# Substitutions in a minibinder against a Chryseobacterium four helix bundle protein

The target is a four helix bundle protein from Chryseobacterium.

Target sequence: MRDYKKYDTWKIAHELVKEIYTISENFPKSELFGLASQIRRAAVSIPTNIAEGCGRFTDKEFARFLDISIGSTNETEYLLLLSCDLGFTSKDKIADLNATLNLTRQKLIQLRKKLLNNN

Starting binder sequence: SEEEENIAEEAGMNEEELEALEAELEAAIGKVLAKLAELGNDMDSTFEESMKAFRKHRKLQKRLARVRDRIAAKRQ

Predicted complex (target, then binder):
């Protein structure tokens, strides 16, 4: 059985989730069950689906969960953009988080390619 | 600390010096972003290499934000 904690993309995604919780604490309280909840859910989905995929028996099933994680990186990226446009966070914060998201996404794509046995 | 030294240095700069520093920081950020892109395509790169690059990127972004704020204050 795969250990999800050994994947670098999981480690990076886990750090990203902690940062998302930190920045969303500063969102307006009216957004507690709005944008703050939505961005946290999207961000948590990234490492959660890596962990879920590690419990699957085949590489194809694992890759399907990595697809979900990749999609969640895009959703998180959009919600960060929205948060900045609404004035809830700063440009330097989203630049920092986007660098982390892009790295996470690229490592997910590479792991997925490896699993599908064409490389 | 390095951050305290940087803040003190920035406080003593005129607008021309701040604009030169801004350009320098933008170039340094570009190099770190290129490194992060390289790490993302490197199957053998480690978590520690990634975290080192992230910490550098974060420091540069904080400094750039301060420098831009000082430039804006001088132009008012």
């Amino acid at each position: 059985m795969r250990d999800y904690k050994k994947y670098d993309t999981w480690k990076i995604a886990h750090e990203l989730v902690k940062e998302i919780y930190t920045i969303s604490e500063n969102f307006p309280k009216s957004e507690l069950f709005g944008l703050a909840s939505q961005i946290r859910r999207a961000a948590v989905s990234i490492p959660t689906n890596i962990a879920e995929g590690c419990g699957r028996f085949t590489d194809k099933e694992f890759a399907r969960f990595l697809d979900i994680s990749i999609g969640s990186t895009n959703e998180t990226e959009y919600l960060l953009l929205l948060s900045c446009d609404l004035g809830f966070t700063s440009k330097d914060k989203i630049a920092d988080l986007n660098a982390t998201l892009n790295l996470t996404r690229q490592k997910l794509i590479q792991l997925r390619k490896k699993l599908l046995n064409n490389n | 600390s390095e951050e305290e030294e940087n803040i003190a240095e920035e406080a003593g700069m005129n607008e021309e010096e701040l604009e030169a520093l801004e350009a320098e920081l933008e170039a340094a950020i570009g190099k770190v972003l290129a490194k992060l892109a390289e790490l993302g395509n490197d199957m053998d790169s480690t978590f520690e290499e990634s975290m080192k690059a992230f910490r550098k990127h974060r420091k540069l972004q904080k400094r750039l934000a301060r420098v831009r704020d000082r430039i804006a204050a001088k132009r008012q």

All structures and effects on binding described here come from computational prediction, not from laboratory measurement.

## R58M

For R58M, the prediction is that binding deteriorates. In the starting design, R58 on binder helix 3 forms salt bridges with target E19 and D96 and also rests against D96. Methionine retains a long, flexible side chain but has no charge, and the variant cannot be placed on the target with confidence. The likely cause is that two acidic target residues lose their positively charged partner. R58 is retained.

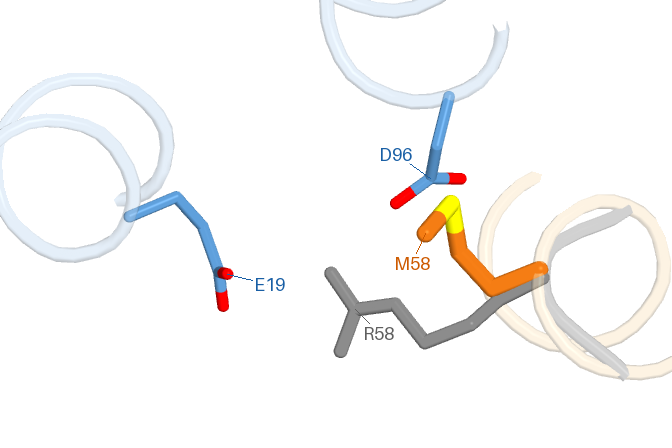
R58M is overlaid on the earlier design's pose near target E19 and D96, with the old side chain in gray, the new one in orange and target residues in blue. Dashes in these pictures mark polar contacts in a single prediction; the text follows the consensus of the predictions, so the two can differ.

## A65L

If A65L is applied to the binder, predicted binding goes down. A65, further along helix 3, lies against target D92, whereas the leucine variant has no dependable binding geometry. A branched, purely aliphatic side chain may be a poor neighbor for this carboxylate, since it could displace water without offering a polar group in return. The starting design remains the parent sequence.

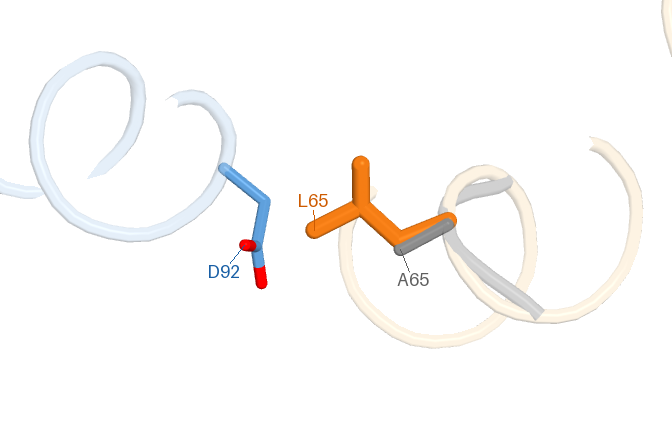
A65L is shown beside target D92, with the variant superimposed on the earlier design's pose.

## L33T

Set against the parent sequence, the L33T variant underperforms in predicted binding. L33 on binder helix 2 only grazes target A99, yet with threonine the model no longer settles on a bound arrangement. So marginal a contact does not explain the loss. Threonine is smaller, more polar and less favorable in a helix, so it may weaken the binder's own fold. L33 is kept.

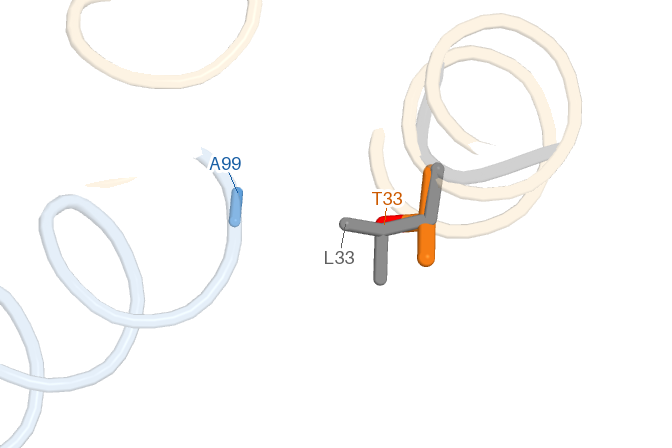
L33T is laid onto the earlier design's pose next to target A99.

## M43F

Carrying M43F, the binder is predicted to bind about as well as the parent sequence. M43, in the loop between binder helices 2 and 3, contacts target Q110. Phenylalanine keeps that contact and extends to target L111 and K114. The wider footprint brings no clear benefit, which suggests that extra packing from this loop position contributes little. The substitution is not carried forward.

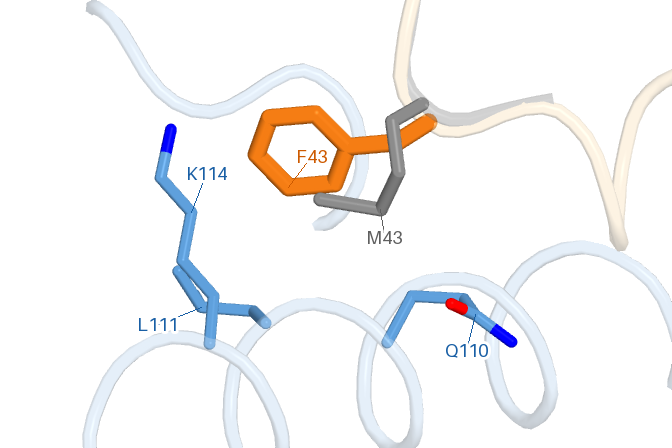
M43F is shown with target Q110, L111 and K114.

## A65Y

As a result of A65Y, predicted affinity increases. Alanine at this helix 3 position reaches only target D92, while tyrosine lies against both K91 and D92. Its flat ring can cover the aliphatic part of a lysine while its hydroxyl remains compatible with water and nearby charges. That combination may explain why tyrosine helps where the bulk of leucine does not. The A65Y variant becomes the parent sequence.

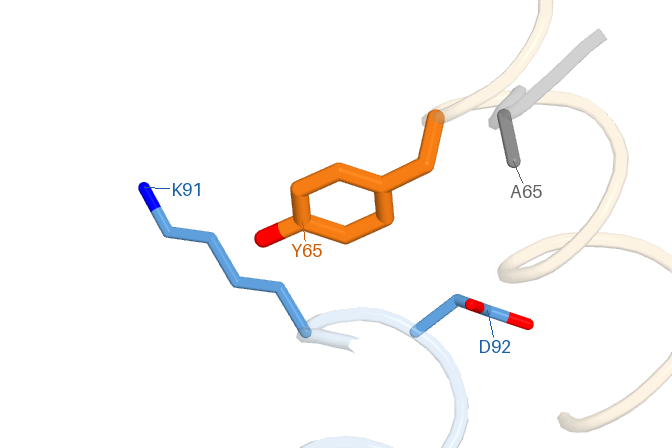
A65Y is shown with target K91 and D92.

## Y65R

The result for Y65R is that modelled binding deteriorates sharply. The ring that covers target K91 and D92 is removed, and no reliable complex emerges. Arginine could in principle pair with D92, but it would also bring a positive charge close to K91. The site appears to reward the tyrosine's packing more than a possible charge pair, and Y65 stays.

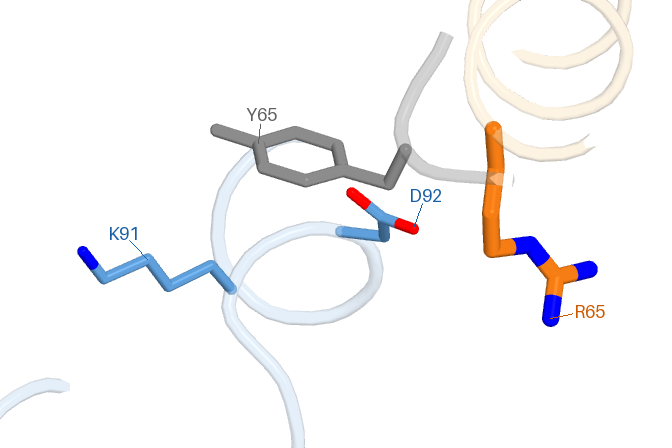
Y65R is shown beside target K91 and D92.

## F47Y

If F47Y is introduced, binding is expected to fall steeply. F47, near the start of binder helix 3, sits against target K11, I12 and E15 and makes a backbone hydrogen bond to D8. Tyrosine adds only a hydroxyl, yet the variant's placement becomes uncertain. The ring probably fits closely enough that the hydroxyl either clashes or is buried without a partner. F47 is retained.

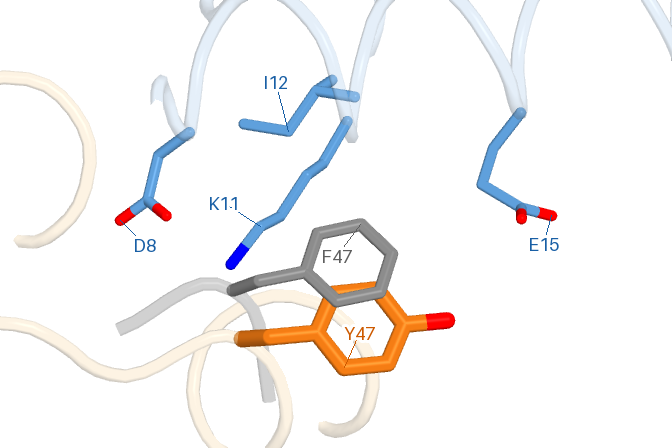
F47Y is superimposed on the earlier design's pose among target D8, K11, I12 and E15.

## M51Y

Compared with the parent sequence, M51Y is predicted to underperform by a wide margin. M51 on binder helix 3 makes only glancing contact with target E15, and the tyrosine variant yields no trustworthy docked structure. That light contact does not account for the size of the effect. One possibility is that a rigid ring, a helical turn from both F47 and F54 of the binder, crowds the binding face where methionine can bend aside. M51 is kept.

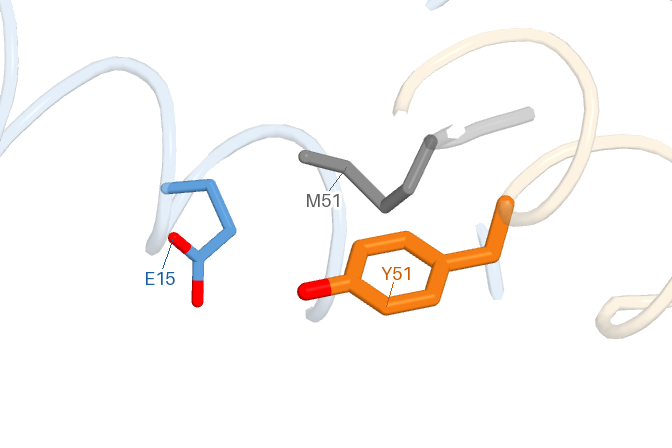
M51Y is shown next to target E15.

## L39I

With L39I, the binder is predicted to bind better than the parent sequence. L39 on binder helix 2 makes a backbone hydrogen bond to target K107. Isoleucine preserves this bond and adds packing against target L103, although binder F54 loses its contact with target A99. Moving the branch point closer to the backbone seems to present nonpolar surface where L103 can use it. The parent sequence now carries L39I/A65Y.

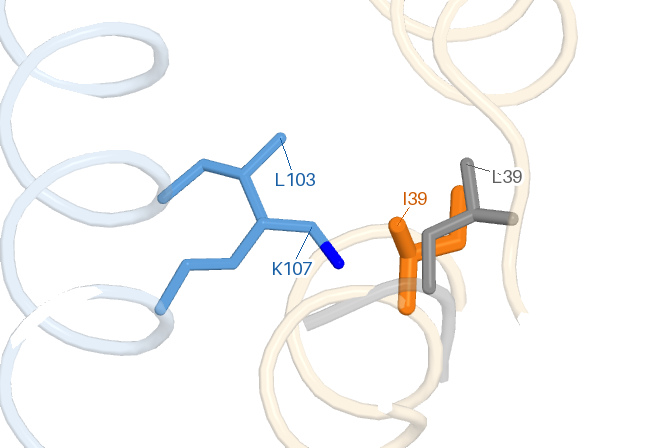
L39I is shown with target L103 and K107.

## G40H

G40H causes a large decrease in computed affinity. G40 on binder helix 2 lies just within reach of target L103, Q106, K107 and Q110, and the histidine variant cannot be docked convincingly. The absence of a side chain probably lets helix 2 approach the target closely, so that an imidazole ring would force the two apart. G40 remains in place.

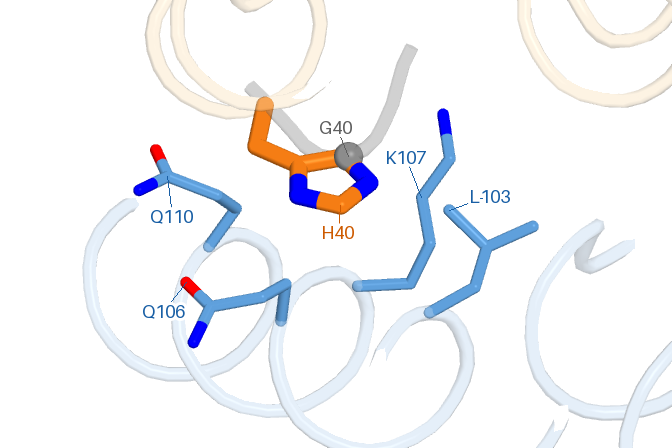
G40H is shown among target L103, Q106, K107 and Q110.

## R58K

For R58K, predicted binding deteriorates markedly. Lysine conserves the positive charge with which binder R58 engages target E19 and D96, but the variant has no well-defined bound position. Together with R58M, this suggests that neither chain length nor charge alone is sufficient. Arginine's broad guanidinium group can donate hydrogen bonds in several directions and may span the two carboxylates in a way that a single amine cannot. The parent sequence is unchanged.

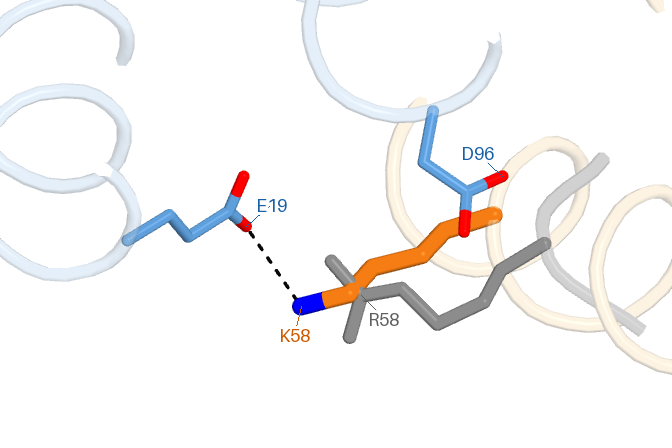
R58K is shown with target E19 and D96.

## F54L

When F54L is applied, predicted binding goes up substantially. F54 on binder helix 3 contacts target I12, T100 and L103 in the parent sequence. Leucine gives up I12, keeps T100 and L103, and picks up A99, while binder H57 also comes to rest against target A99. The smaller aliphatic side chain may let helix 3 seat more snugly on this largely nonpolar patch. The parent sequence becomes L39I/F54L/A65Y.

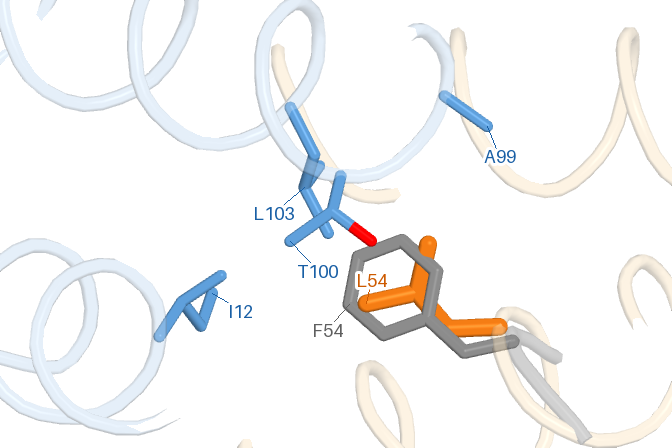
F54L is shown with target I12, A99, T100 and L103.

## K62D

Relative to the parent sequence, K62D underperforms in modelled binding. K62 on binder helix 3 is only in marginal contact with target D92, but aspartate places a negative charge close to that carboxylate. Replacing a loose attraction with repulsion is the likely cause, since charges interact even without close packing. K62 is retained.

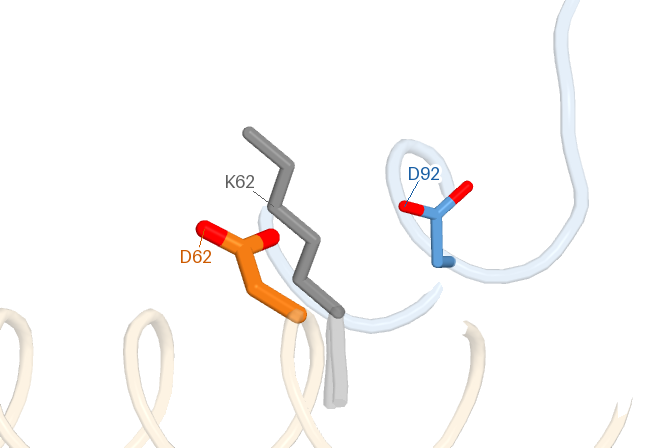
K62D is shown beside target D92.

## F47W

Carrying F47W, the binder is expected to bind less well than the parent sequence. Tryptophan keeps the backbone hydrogen bond to target D8 and the contacts with K11 and I12, but loses E15. Elsewhere, binder S50 comes away from target I12, and binder R58 ends up near the like charge of target K93. The larger ring appears to shift helix 3, consistent with the tight fit inferred from F47Y. F47 stays.

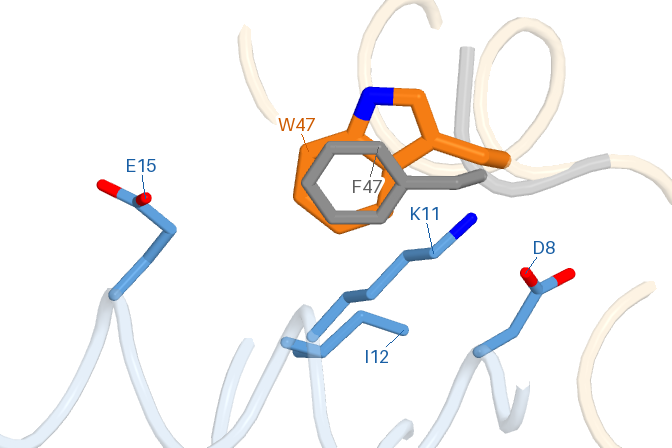
F47W is shown with target D8, K11, I12 and E15.

## S50Q

As a result of S50Q, computed affinity decreases. S50 on binder helix 3 touches target I12. Glutamine keeps that contact, reaches target D8, L103 and K107, and hydrogen bonds to D8. Binder D42 also gains a backbone hydrogen bond to target K107, and binder F47 gains contact with target D8.

Against these additions, binder I39 loses target L103 and binder F47 loses target E15. The longer polar side chain may displace packing that is worth more than the new contacts, and burying its amide probably carries a cost. S50 is kept.

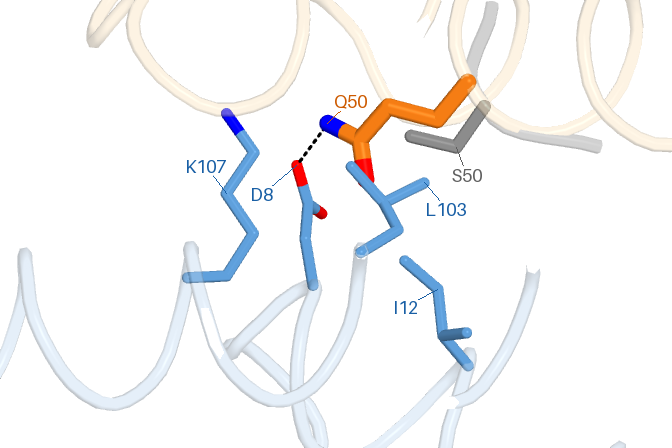
S50Q is shown among target D8, I12, L103 and K107.

## R58Y

The prediction for R58Y is weaker binding. Tyrosine still lies against target D96, but the salt bridges that arginine makes with target E19 and D96 are gone. Packing at this helix 3 position apparently cannot replace the paired ionic interactions, in line with the methionine and lysine variants. R58 is again retained.

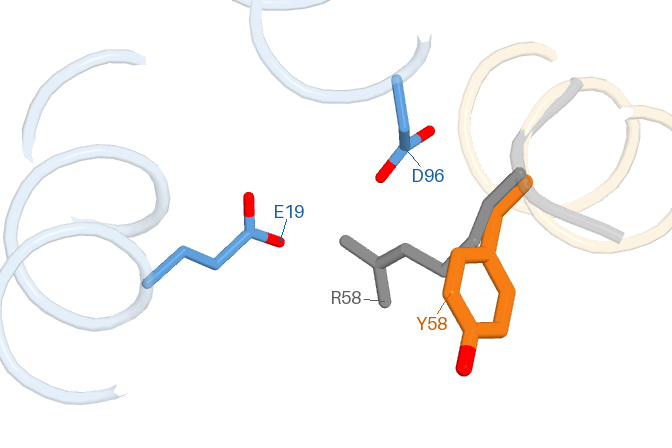
R58Y is shown near target E19 and D96.

## Y65H

If Y65H is made, predicted binding drops. Histidine maintains the contact with target D92 but no longer reaches K91. Its smaller ring seems unable to cover both residues, which supports the inference that contact with K91 contributes to the advantage of tyrosine. Y65 is kept.

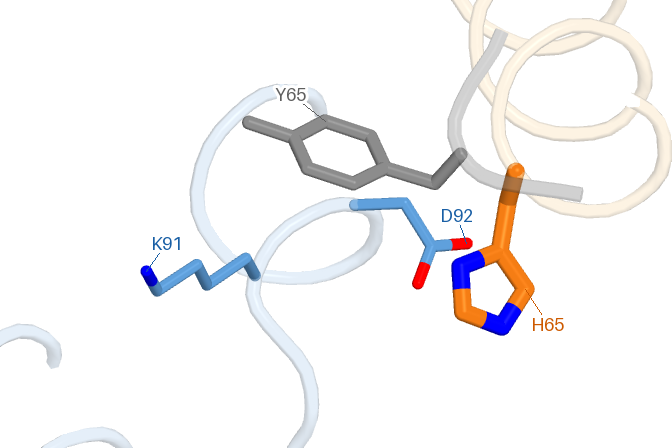
Y65H is shown with target K91 and D92.

## L39I/F54L/A65Y

The best design carries L39I/F54L/A65Y. It is predicted to bind far better than the starting design, and its interface is modelled with confidence.

Final binder sequence: SEEEENIAEEAGMNEEELEALEAELEAAIGKVLAKLAEIGNDMDSTFEESMKALRKHRKLQKRLYRVRDRIAAKRQ

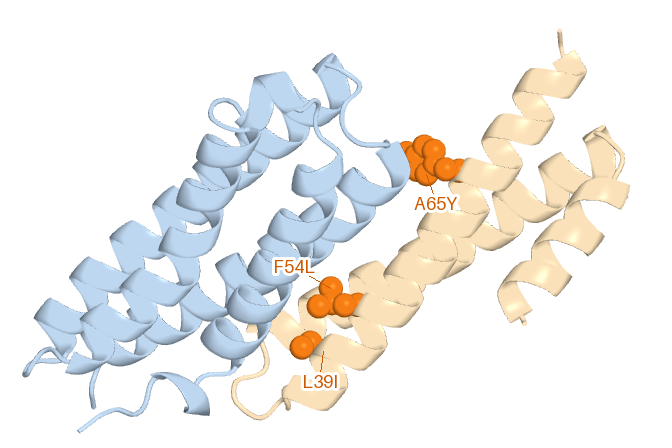
The whole final complex is shown with the target in pale blue, the binder in pale orange and the side chains of L39I/F54L/A65Y as orange spheres.

The predictions favor a binder that lays helix 3 across the target with closely fitted nonpolar side chains. These are phenylalanine at position 47, against target K11, I12 and E15, and leucine at 54, against target A99, T100 and L103. From helix 2, isoleucine at 39 adds to the packing on L103. The charged part of the target is best served by arginine at 58, bridging E19 and D96, and tyrosine at 65, covering K91 and D92.

Hydrogen bonds run from binder I39 and S45 to target K107, from binder N41 to target Q110, and from binder F47 to target D8. Binder S50, M51, H57 and Q61 supply further contacts with target I12, E15, A99 and A95, respectively.

The predictions also favor keeping binder positions 40 and 50 small and retaining leucine at 33. They disfavor a larger ring at 47, tyrosine at 51, a negative charge at 62, methionine, lysine or tyrosine at 58, and leucine, arginine or histidine at 65. Additional contacts alone, as at positions 43 and 50, do not improve predicted binding, which appears to depend more on matching the size, shape and charge of each side chain to its site.